Shaping a nanobody for a helical site on a Pontibacter protein

A site that mixes greasy side chains with charged ones poses a chemical problem: a binder must cover the hydrocarbon without stripping water from polar groups and leaving them unpartnered. The mostly helical site on this target, a DUF4296 domain-containing protein from Pontibacter, is such a surface. The binder is a nanobody (VHH) of 113 residues. All structures here are computer models, and every effect on binding is a prediction made by scoring them.

Target sequence: MVPQEKMVRILADVHTAEAIIETSVIYPDTSLMVFNREQEEILKKHGVSKEDFRTSYRYYLDNLREMDKLYEIIVDTLSVRESKAQAAGSSEQQ

Starting nanobody: QVQLVESGGGLVQPGRSLRLSCAASGYISFLNEMAWYRQAPGKQRELVASIFLFDITKYADSVKGRFTISRDNGKNTVYLQMNSLKPEDTAVYYCNVRSYDYWGQGTQVTVSS

This is the structural model for those sequences.
């Protein structure tokens, strides 16, 4: 089992990559190929094998209460990332 | 938005096979569940098979070992291979993206002698 903390980081990275790709000017078929590559790079970044991720994610799919708890943390993580990105983008001289 | 088009249904004899296709237009996140549902006349729509991130799959007990869900991410297409069809499999089959309330028009599968 991949630790919950890593599952949160991996899935937050996947959602972030999805959001970036969706805002890009790319044809849908190209976007899916880019996203597939990003998913593999995200697992590599966190040192998690594809098989280990699949086993852990299957557990959450079979235990939806635990999936809900996981996604509460993921949503909080993504909210923090979005706030930091907005602050960096709006660093103004007021 | 996303549009889903099902195809591959038909009338077949028991024990035969069919392969359903669901083509999607637009971008669909691989974090969203893609699934096949079916609805027989007078019954509630029921989940048949789901495919998730990294091609993780789930099946209804009634179809395990007979049906296989798969995805071609390069073509934004989900398939349902249905083997050993039974009269009880007769229904309209729909594909769906769970995170969105998008449904196709459905494809009729009829299994009859």
């Amino acid at each position: 089992m991949v630790p919950q903390e890593k599952m949160v980081r991996i899935l937050a990275d996947v959602h972030t990559a999805e959001a970036i790709i969706e805002t890009s000017v790319i044809y849908p078929d190209t976007s899916l190929m880019v996203f597939n590559r990003e998913q593999e790079e995200i697992l590599k970044k966190h040192g998690v094998s594809k098989e280990d991720f699949r086993t852990s994610y299957r557990y959450y799919l079979d235990n939806l209460r635990e999936m809900d708890k996981l996604y509460e943390i993921i949503v909080d993580t993504l909210s923090v990332r979005e706030s930091k990105a907005q602050a960096a983008g709006s660093s103004e001289q007021q | 938005q996303v549009q889903l088009v099902e195809s591959g249904g038909g009338l077949v004899q028991p024990g035969r096979s069919l392969r359903l296709s669901c083509a999607a237009s637009g971008y669909i996140s691989f974090l969203n569940e893609m699934a096949w549902y079916r609805q027989a006349p007078g019954k509630q729509r029921e989940l048949v098979a789901s495919i998730f991130l990294f091609d993780i799959t789930k099946y209804a007990d009634s179809v395990k070992g007979r049906f296989t869900i798969s995805r071609d991410n390069g073509k934004n297409t989900v398939y349902l291979q249905m083997n050993s069809l039974k009269p009880e499999d007769t229904a309209v089959y729909y594909c769906n993206v769970r995170s969105y309330d998008y449904w196709g028009q459905g494809t009729q599968v009829t299994v009859s002698s």

Numbering is sequential along each chain and follows no antibody scheme. At the start, the nanobody's CDR1 loop lies against a stretch of the target running from V14 to F35, while CDR2 meets residues from Q39 to D62. Every substitution is in the nanobody, and each design is built on and compared with the current lead, the best design up to that point.

1. Q: Binder F52, in CDR2, rests against target L61. What does F52R do? A: Computed binding hardly moves, and the starting design remains the current lead. The arginine still touches L61, probably through its hydrocarbon stem. Elsewhere, binder K58 loses its salt bridge to target D62, while binder N76 gains a backbone hydrogen bond to target D29.

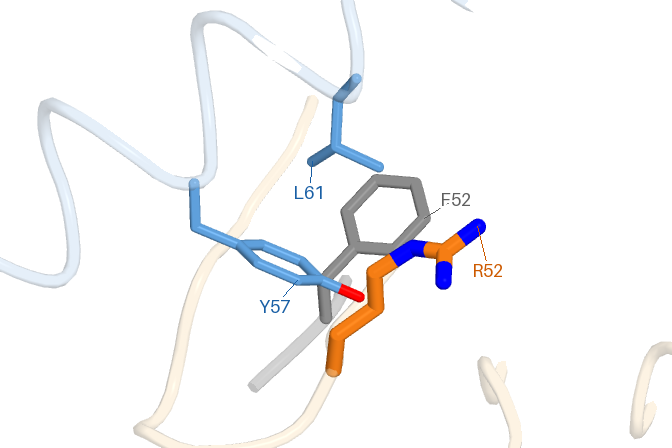
F52R beside target Y57 and L61, with the old side chain gray, the new one orange and target residues blue. Each close-up shows one of several predicted models, with close polar atoms joined by dashes; only those that persist from model to model count as bonds in the text.

2. Q: In CDR1, F30 touches target L32 and F35; in CDR2, I56 touches target R54 and Y57. What follows from F30V and I56V together? A: The pair is predicted to improve binding, and this design becomes the current lead. V30 keeps only F35, while V56 holds both old contacts and adds target R58. Smaller hydrophobic groups may let the loops settle more comfortably, but neither substitution can be credited alone.

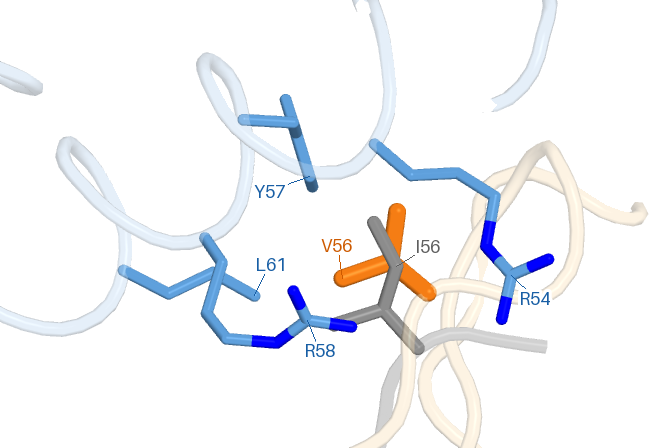
I56V with target R54, Y57, R58 and L61.

3. Q: V56 now lies against target R54, Y57 and R58. How does V56Q fare? A: It scores far below the current lead and is dropped. The model cannot place this nanobody with confidence, so there are no new contacts to read. A longer, polar side chain may be a poor match for a tyrosine ring and two arginine stems.

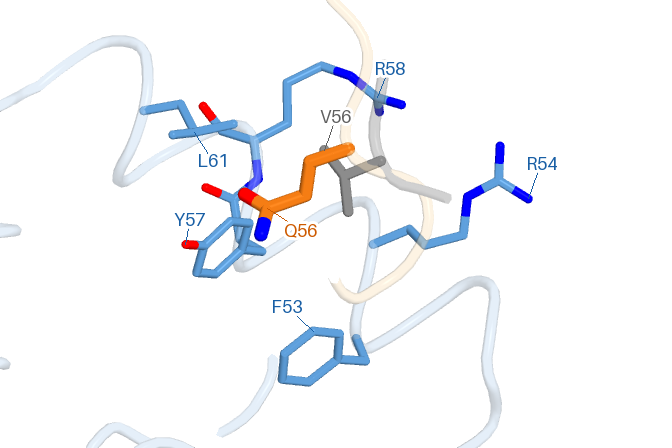
V56Q overlaid on the current lead's pose, with target R54, Y57 and R58.

4. Q: F54, in CDR2, sits among target V14, Q39, L43 and F53, with its backbone hydrogen-bonded to Q39. What is the effect of F54Y? A: Computed binding goes up, and Y54 is carried forward. The ring keeps those neighbors and also reaches target K50. Its hydroxyl bonds to the backbone of Q39, and its own backbone now bonds to target R54. The likely benefit is a polar anchor added without sacrificing aromatic packing.

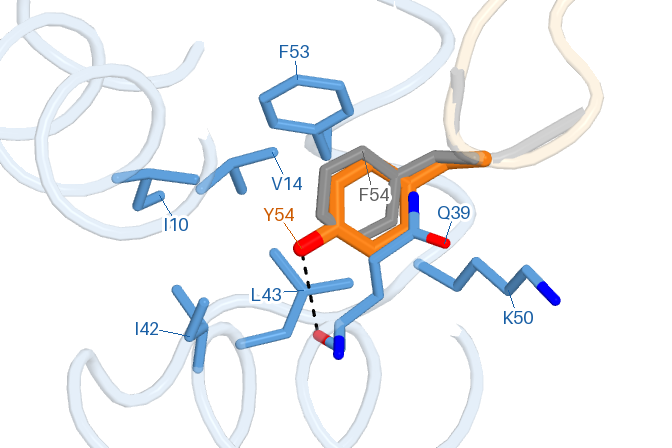
F54Y with target V14, Q39, L43, K50 and F53.

5. Q: L31, in CDR1, contacts target V14, H15 and E18. What happens with L31F? A: This design scores above the current lead and replaces it. F31 covers V14 and H15 but leaves E18, which now packs against binder Y27 and hydrogen-bonds to the backbone of binder V30. Binder Y27 also reaches target L32. The broad ring may suit the valine and histidine while seating the whole loop better.

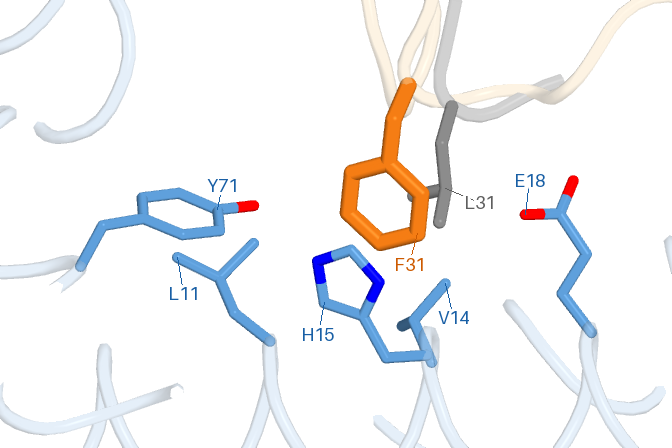
L31F with target L11, V14, H15 and E18.

6. Q: With F52 still resting on target L61, what does F52Y bring? A: Predicted binding is essentially unchanged, so F52 stays. The tyrosine makes the same contact, and its hydroxyl finds no hydrogen-bond partner on the target, which may be why it adds nothing.

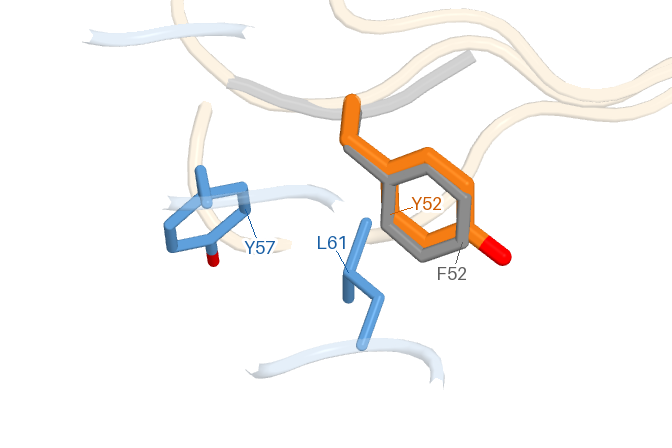
F52Y with target Y57 and L61.

7. Q: F31 covers target V14 and H15. How does F31T compare? A: Computed binding goes down sharply, and the current lead stands. T31 touches only H15, and in CDR2, L53 loses target Y57 and V56 loses target R58. Threonine is probably too small and polar to cover the patch that leucine and phenylalanine both reach.

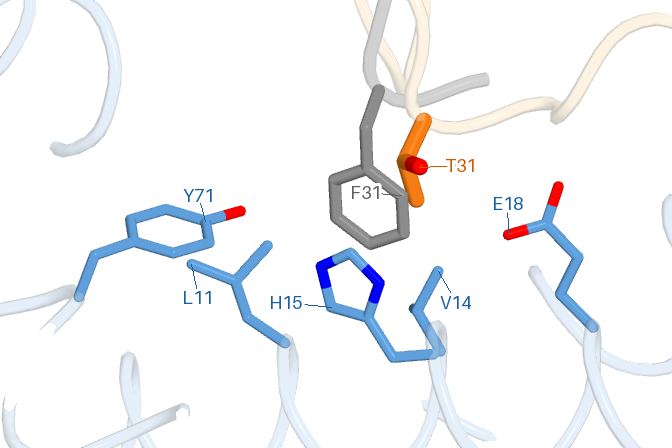
F31T with target L11, V14, H15 and E18.

8. Q: In CDR2, L53 touches target F53 and Y57, while Y54 is lodged among target V14, Q39, L43 and F53. What do L53W and Y54V do together? A: They are predicted to impair binding severely and are discarded. W53 takes over V14, Q39 and F53 and hydrogen-bonds to Q39, while V54 lies against target F53, R54 and Y57. The L43 contact, the tyrosine's hydrogen bonds and binder K58's salt bridge all disappear. A large ring at the neighboring position apparently cannot stand in for Y54, though the two effects are not separable.

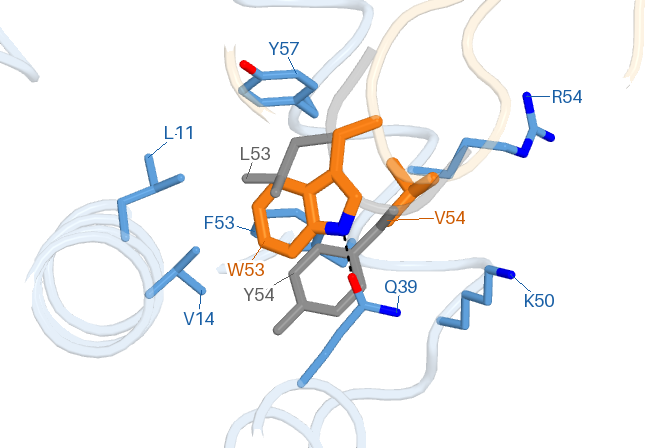
L53W and Y54V with target V14, Q39, F53, R54 and Y57.

9. Q: D55, in CDR2, only grazes target R54. What comes of D55N? A: The design scores level with the current lead, which is retained. N55 grazes R54 in the same way. Since removing the negative charge makes no clear difference, attraction to that arginine seems to contribute little.

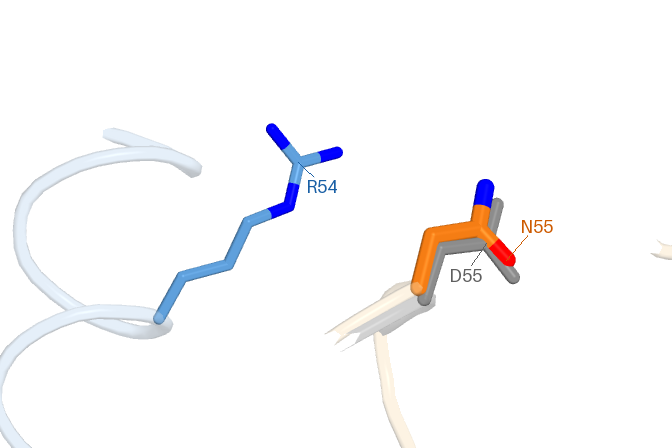
D55N with target R54.

10. Q: S29, in CDR1, hydrogen-bonds to target E18. What does S29A do? A: Predicted binding falls, so the serine stays. A29 has no lasting contact with the target, and binder Y27 loses its hold on E18 and L32. Despite a few new contacts elsewhere, the result suggests that the serine hydroxyl both partners the glutamate and helps position the loop.

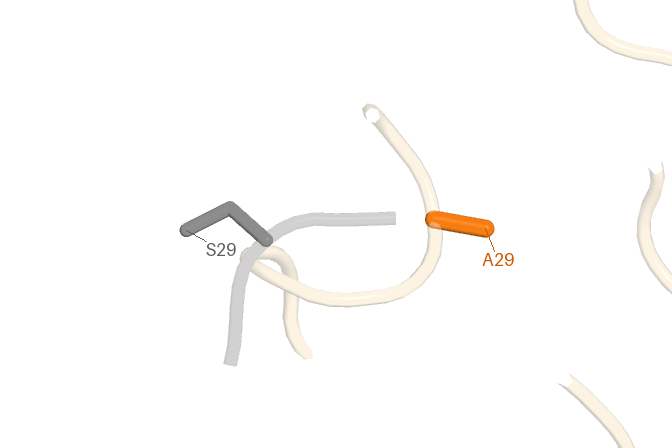
S29A, with the previous nanobody overlaid on the new pose and no target residue near enough to draw.

11. Q: F52 touches target L61, and Y100, in CDR3, has no consistent target contact. What results from F52Y with Y100K? A: Computed binding holds steady, and neither is adopted. Y52 touches target Y57 as well as L61, while K100 stays out of the interface. Because F52Y alone is also neutral, the lysine appears to matter little.

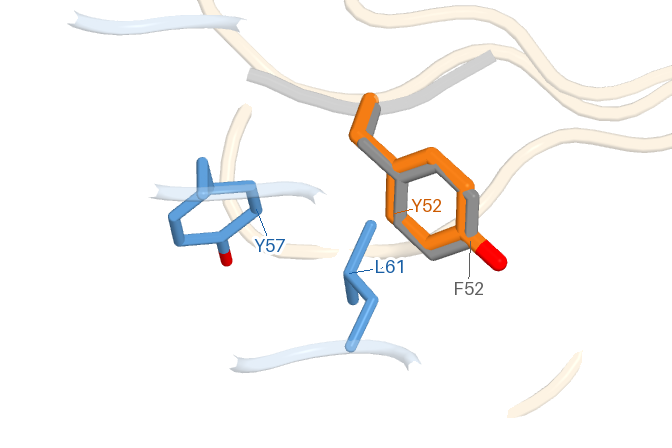
F52Y with target Y57 and L61.

12. Q: What happens when F52, lying on target L61, is shortened by F52V? A: The design scores about the same as the current lead, which keeps its place. V52 touches target Y57 instead of L61. With arginine, tyrosine and valine all tolerated, this position probably carries little of the interface.

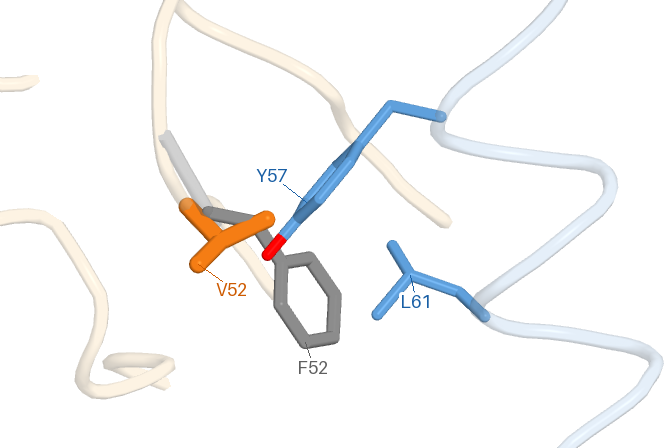
F52V with target Y57 and L61.

13. Q: D55 makes only glancing contact with target R54. How does D55Y fare? A: Predicted binding drops steeply, and D55 is kept. No reliable pose emerges, and the slight original contact does not explain the loss. Since asparagine is tolerated, charge is an unlikely cause; the bulky ring may crowd the site or disturb the turn of the loop.

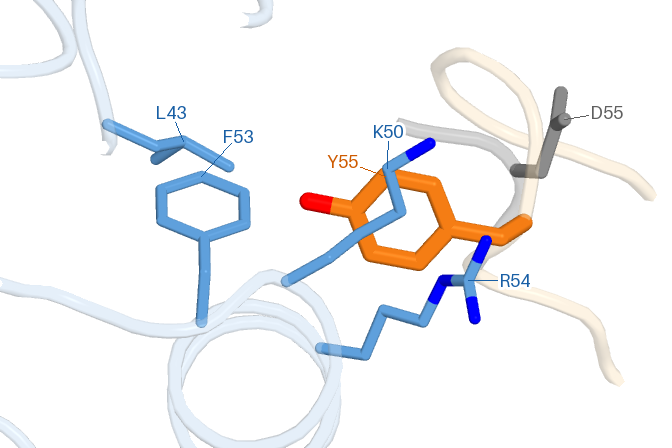
D55Y overlaid on the current lead's pose, with target L43, K50, F53 and R54.

14. Q: Binder Y27, in CDR1, hydrogen-bonds to target E18 and packs against target E18, E22, Y27 and L32; V56 touches target R54, Y57 and R58. What do Y27S and V56A do? A: Together they score below the current lead and are set aside. The pose shifts: S27 hydrogen-bonds to E22, A56 loses R58, and binder I28 moves onto target E18, I21 and E22. Binder S29 and V30 lose their bonds to E18. Reduced packing is a plausible cause, but the cost cannot be assigned to either substitution.

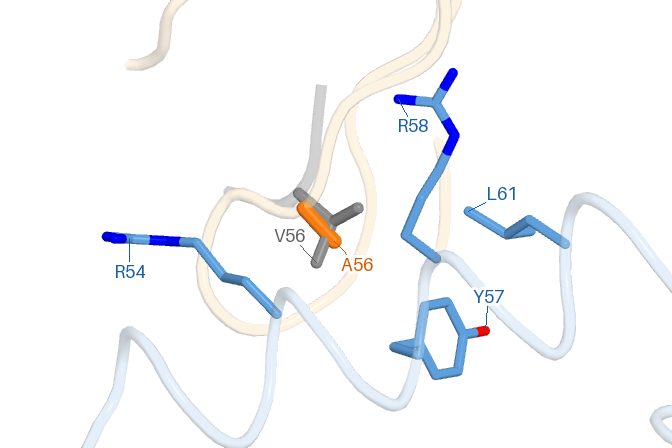
V56A with target R54, Y57, R58 and L61.

15. Q: V56 still contacts target R54, Y57 and R58. How does V56Q behave now that Y54 and F31 are present? A: Once again computed binding goes down a long way, and valine remains. As in design 3, the model finds no dependable placement. The repeat suggests that glutamine is mismatched to this position in either background.

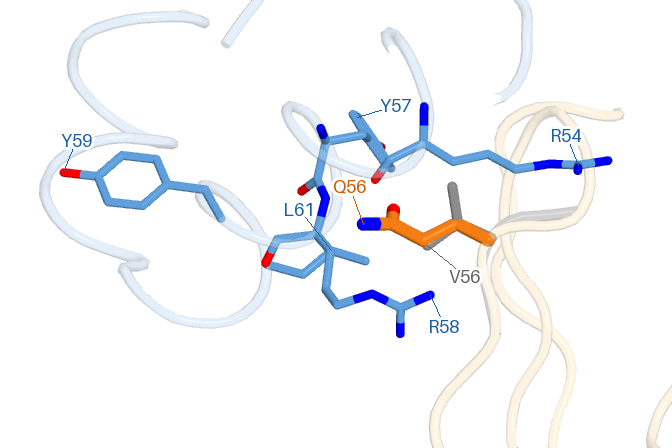
V56Q overlaid on the current lead's pose, with target R54, Y57, R58 and L61.

16. Q: L53 lies against target F53 and Y57. What is the effect of L53Y? A: The substitution is predicted to impair binding greatly and is not kept. The complex is too uncertain for its contacts to be read. Although the neighbors are aromatic, there may be no room for a rigid ring here with binder Y54 alongside.

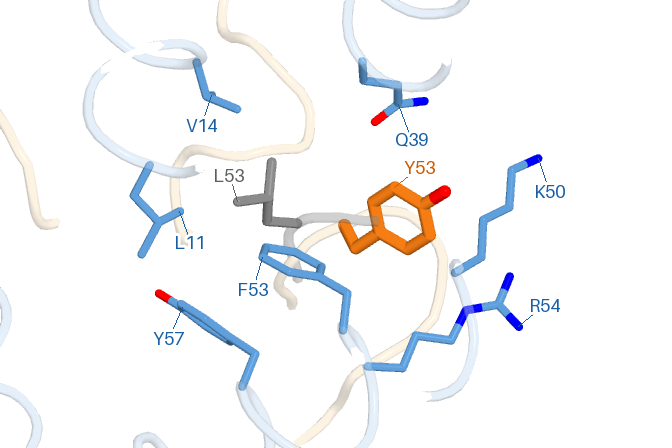
L53Y with target V14, Q39, F53 and Y57.

17. Q: Binder Y27 bonds to target E18 and spans target E22, Y27 and L32. What does Y27N do on its own? A: It scores below the current lead, so tyrosine stays. N27 touches only E22. Binder V30 loses its backbone bond to E18, and binder F31 comes away from target V14 and H15. The long aromatic side chain probably helps hold the rest of CDR1 against the target.

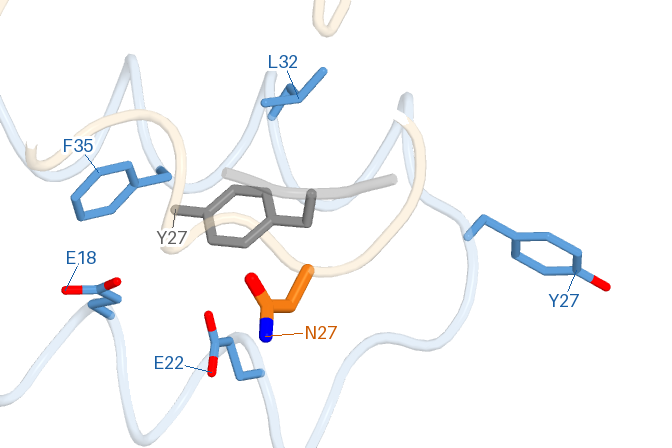
Y27N with target E18, E22, Y27, L32 and F35.

18. Q: L53 contacts target F53 and Y57, and Y54 packs among target V14, Q39, L43 and F53. What follows from L53F with Y54Q? A: Computed binding falls heavily, and the current lead is unchanged. No trustworthy pose is found. Crowding at position 53 and loss of the ring at 54 could each contribute, and this pair cannot distinguish them.

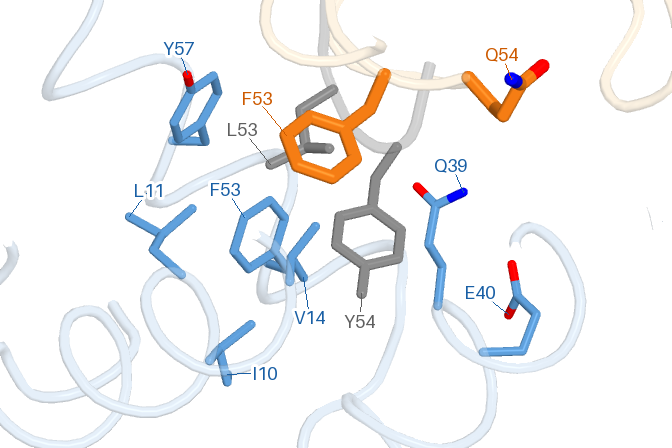
L53F and Y54Q overlaid on the current lead's pose, with target V14, Q39, F53 and Y57.

19. Q: Y54 combines packing on target V14, Q39, L43 and F53 with hydrogen bonds to target Q39 and R54. How does Y54N compare? A: It scores far below the current lead and is dropped. The model settles on no convincing arrangement. Asparagine can form hydrogen bonds, but it is probably too short and polar for this largely hydrophobic pocket.

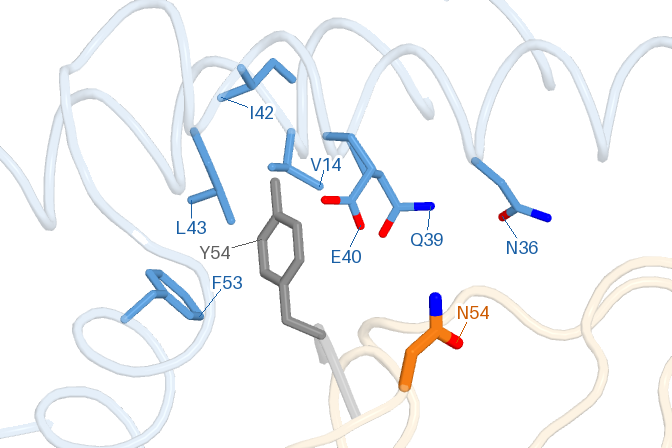
Y54N overlaid on the current lead's pose, with target V14, Q39, L43 and F53.

The best design overall is design 5, which carries F30V, L31F, F54Y and I56V. Its predicted binding is far better than that of the starting nanobody, and its interface is modelled with confidence.

Final nanobody: QVQLVESGGGLVQPGRSLRLSCAASGYISVFNEMAWYRQAPGKQRELVASIFLYDVTKYADSVKGRFTISRDNGKNTVYLQMNSLKPEDTAVYYCNVRSYDYWGQGTQVTVSS

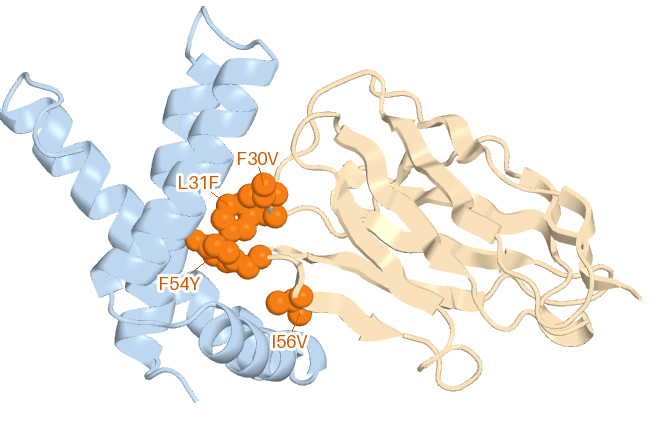
The whole final complex, with the target pale blue, the nanobody pale orange and the side chains that differ from the start as orange spheres.

What this target wants from a binder

The predictions favor an interface carried by CDR1 and CDR2. In CDR2, position 54 wants an aromatic ring among target V14, Q39, L43 and F53, preferably tyrosine, whose hydroxyl can reach the Q39 backbone. Compact hydrophobic side chains suit the nearby positions: leucine at 53 against target F53 and Y57, and valine at 56 against target R54, Y57 and R58.

In CDR1, the models prefer phenylalanine at 31 over target V14 and H15, and a set of hydrogen bonds to target E18 from binder Y27, S29 and the backbone of V30. Binder K58's salt bridge to target D62, T57's backbone bond to target R58 and framework N73's contact with target N36 complete the interface, though those binder positions are never varied here.

Position 52 accepts quite different side chains, position 55 accepts aspartate or asparagine, and position 100 appears to lie outside the interface. The predictions argue against bulky rings at 53 or 55, glutamine at 56, small polar replacements for the rings at 27, 31 and 54, and removal of the hydroxyl at 29.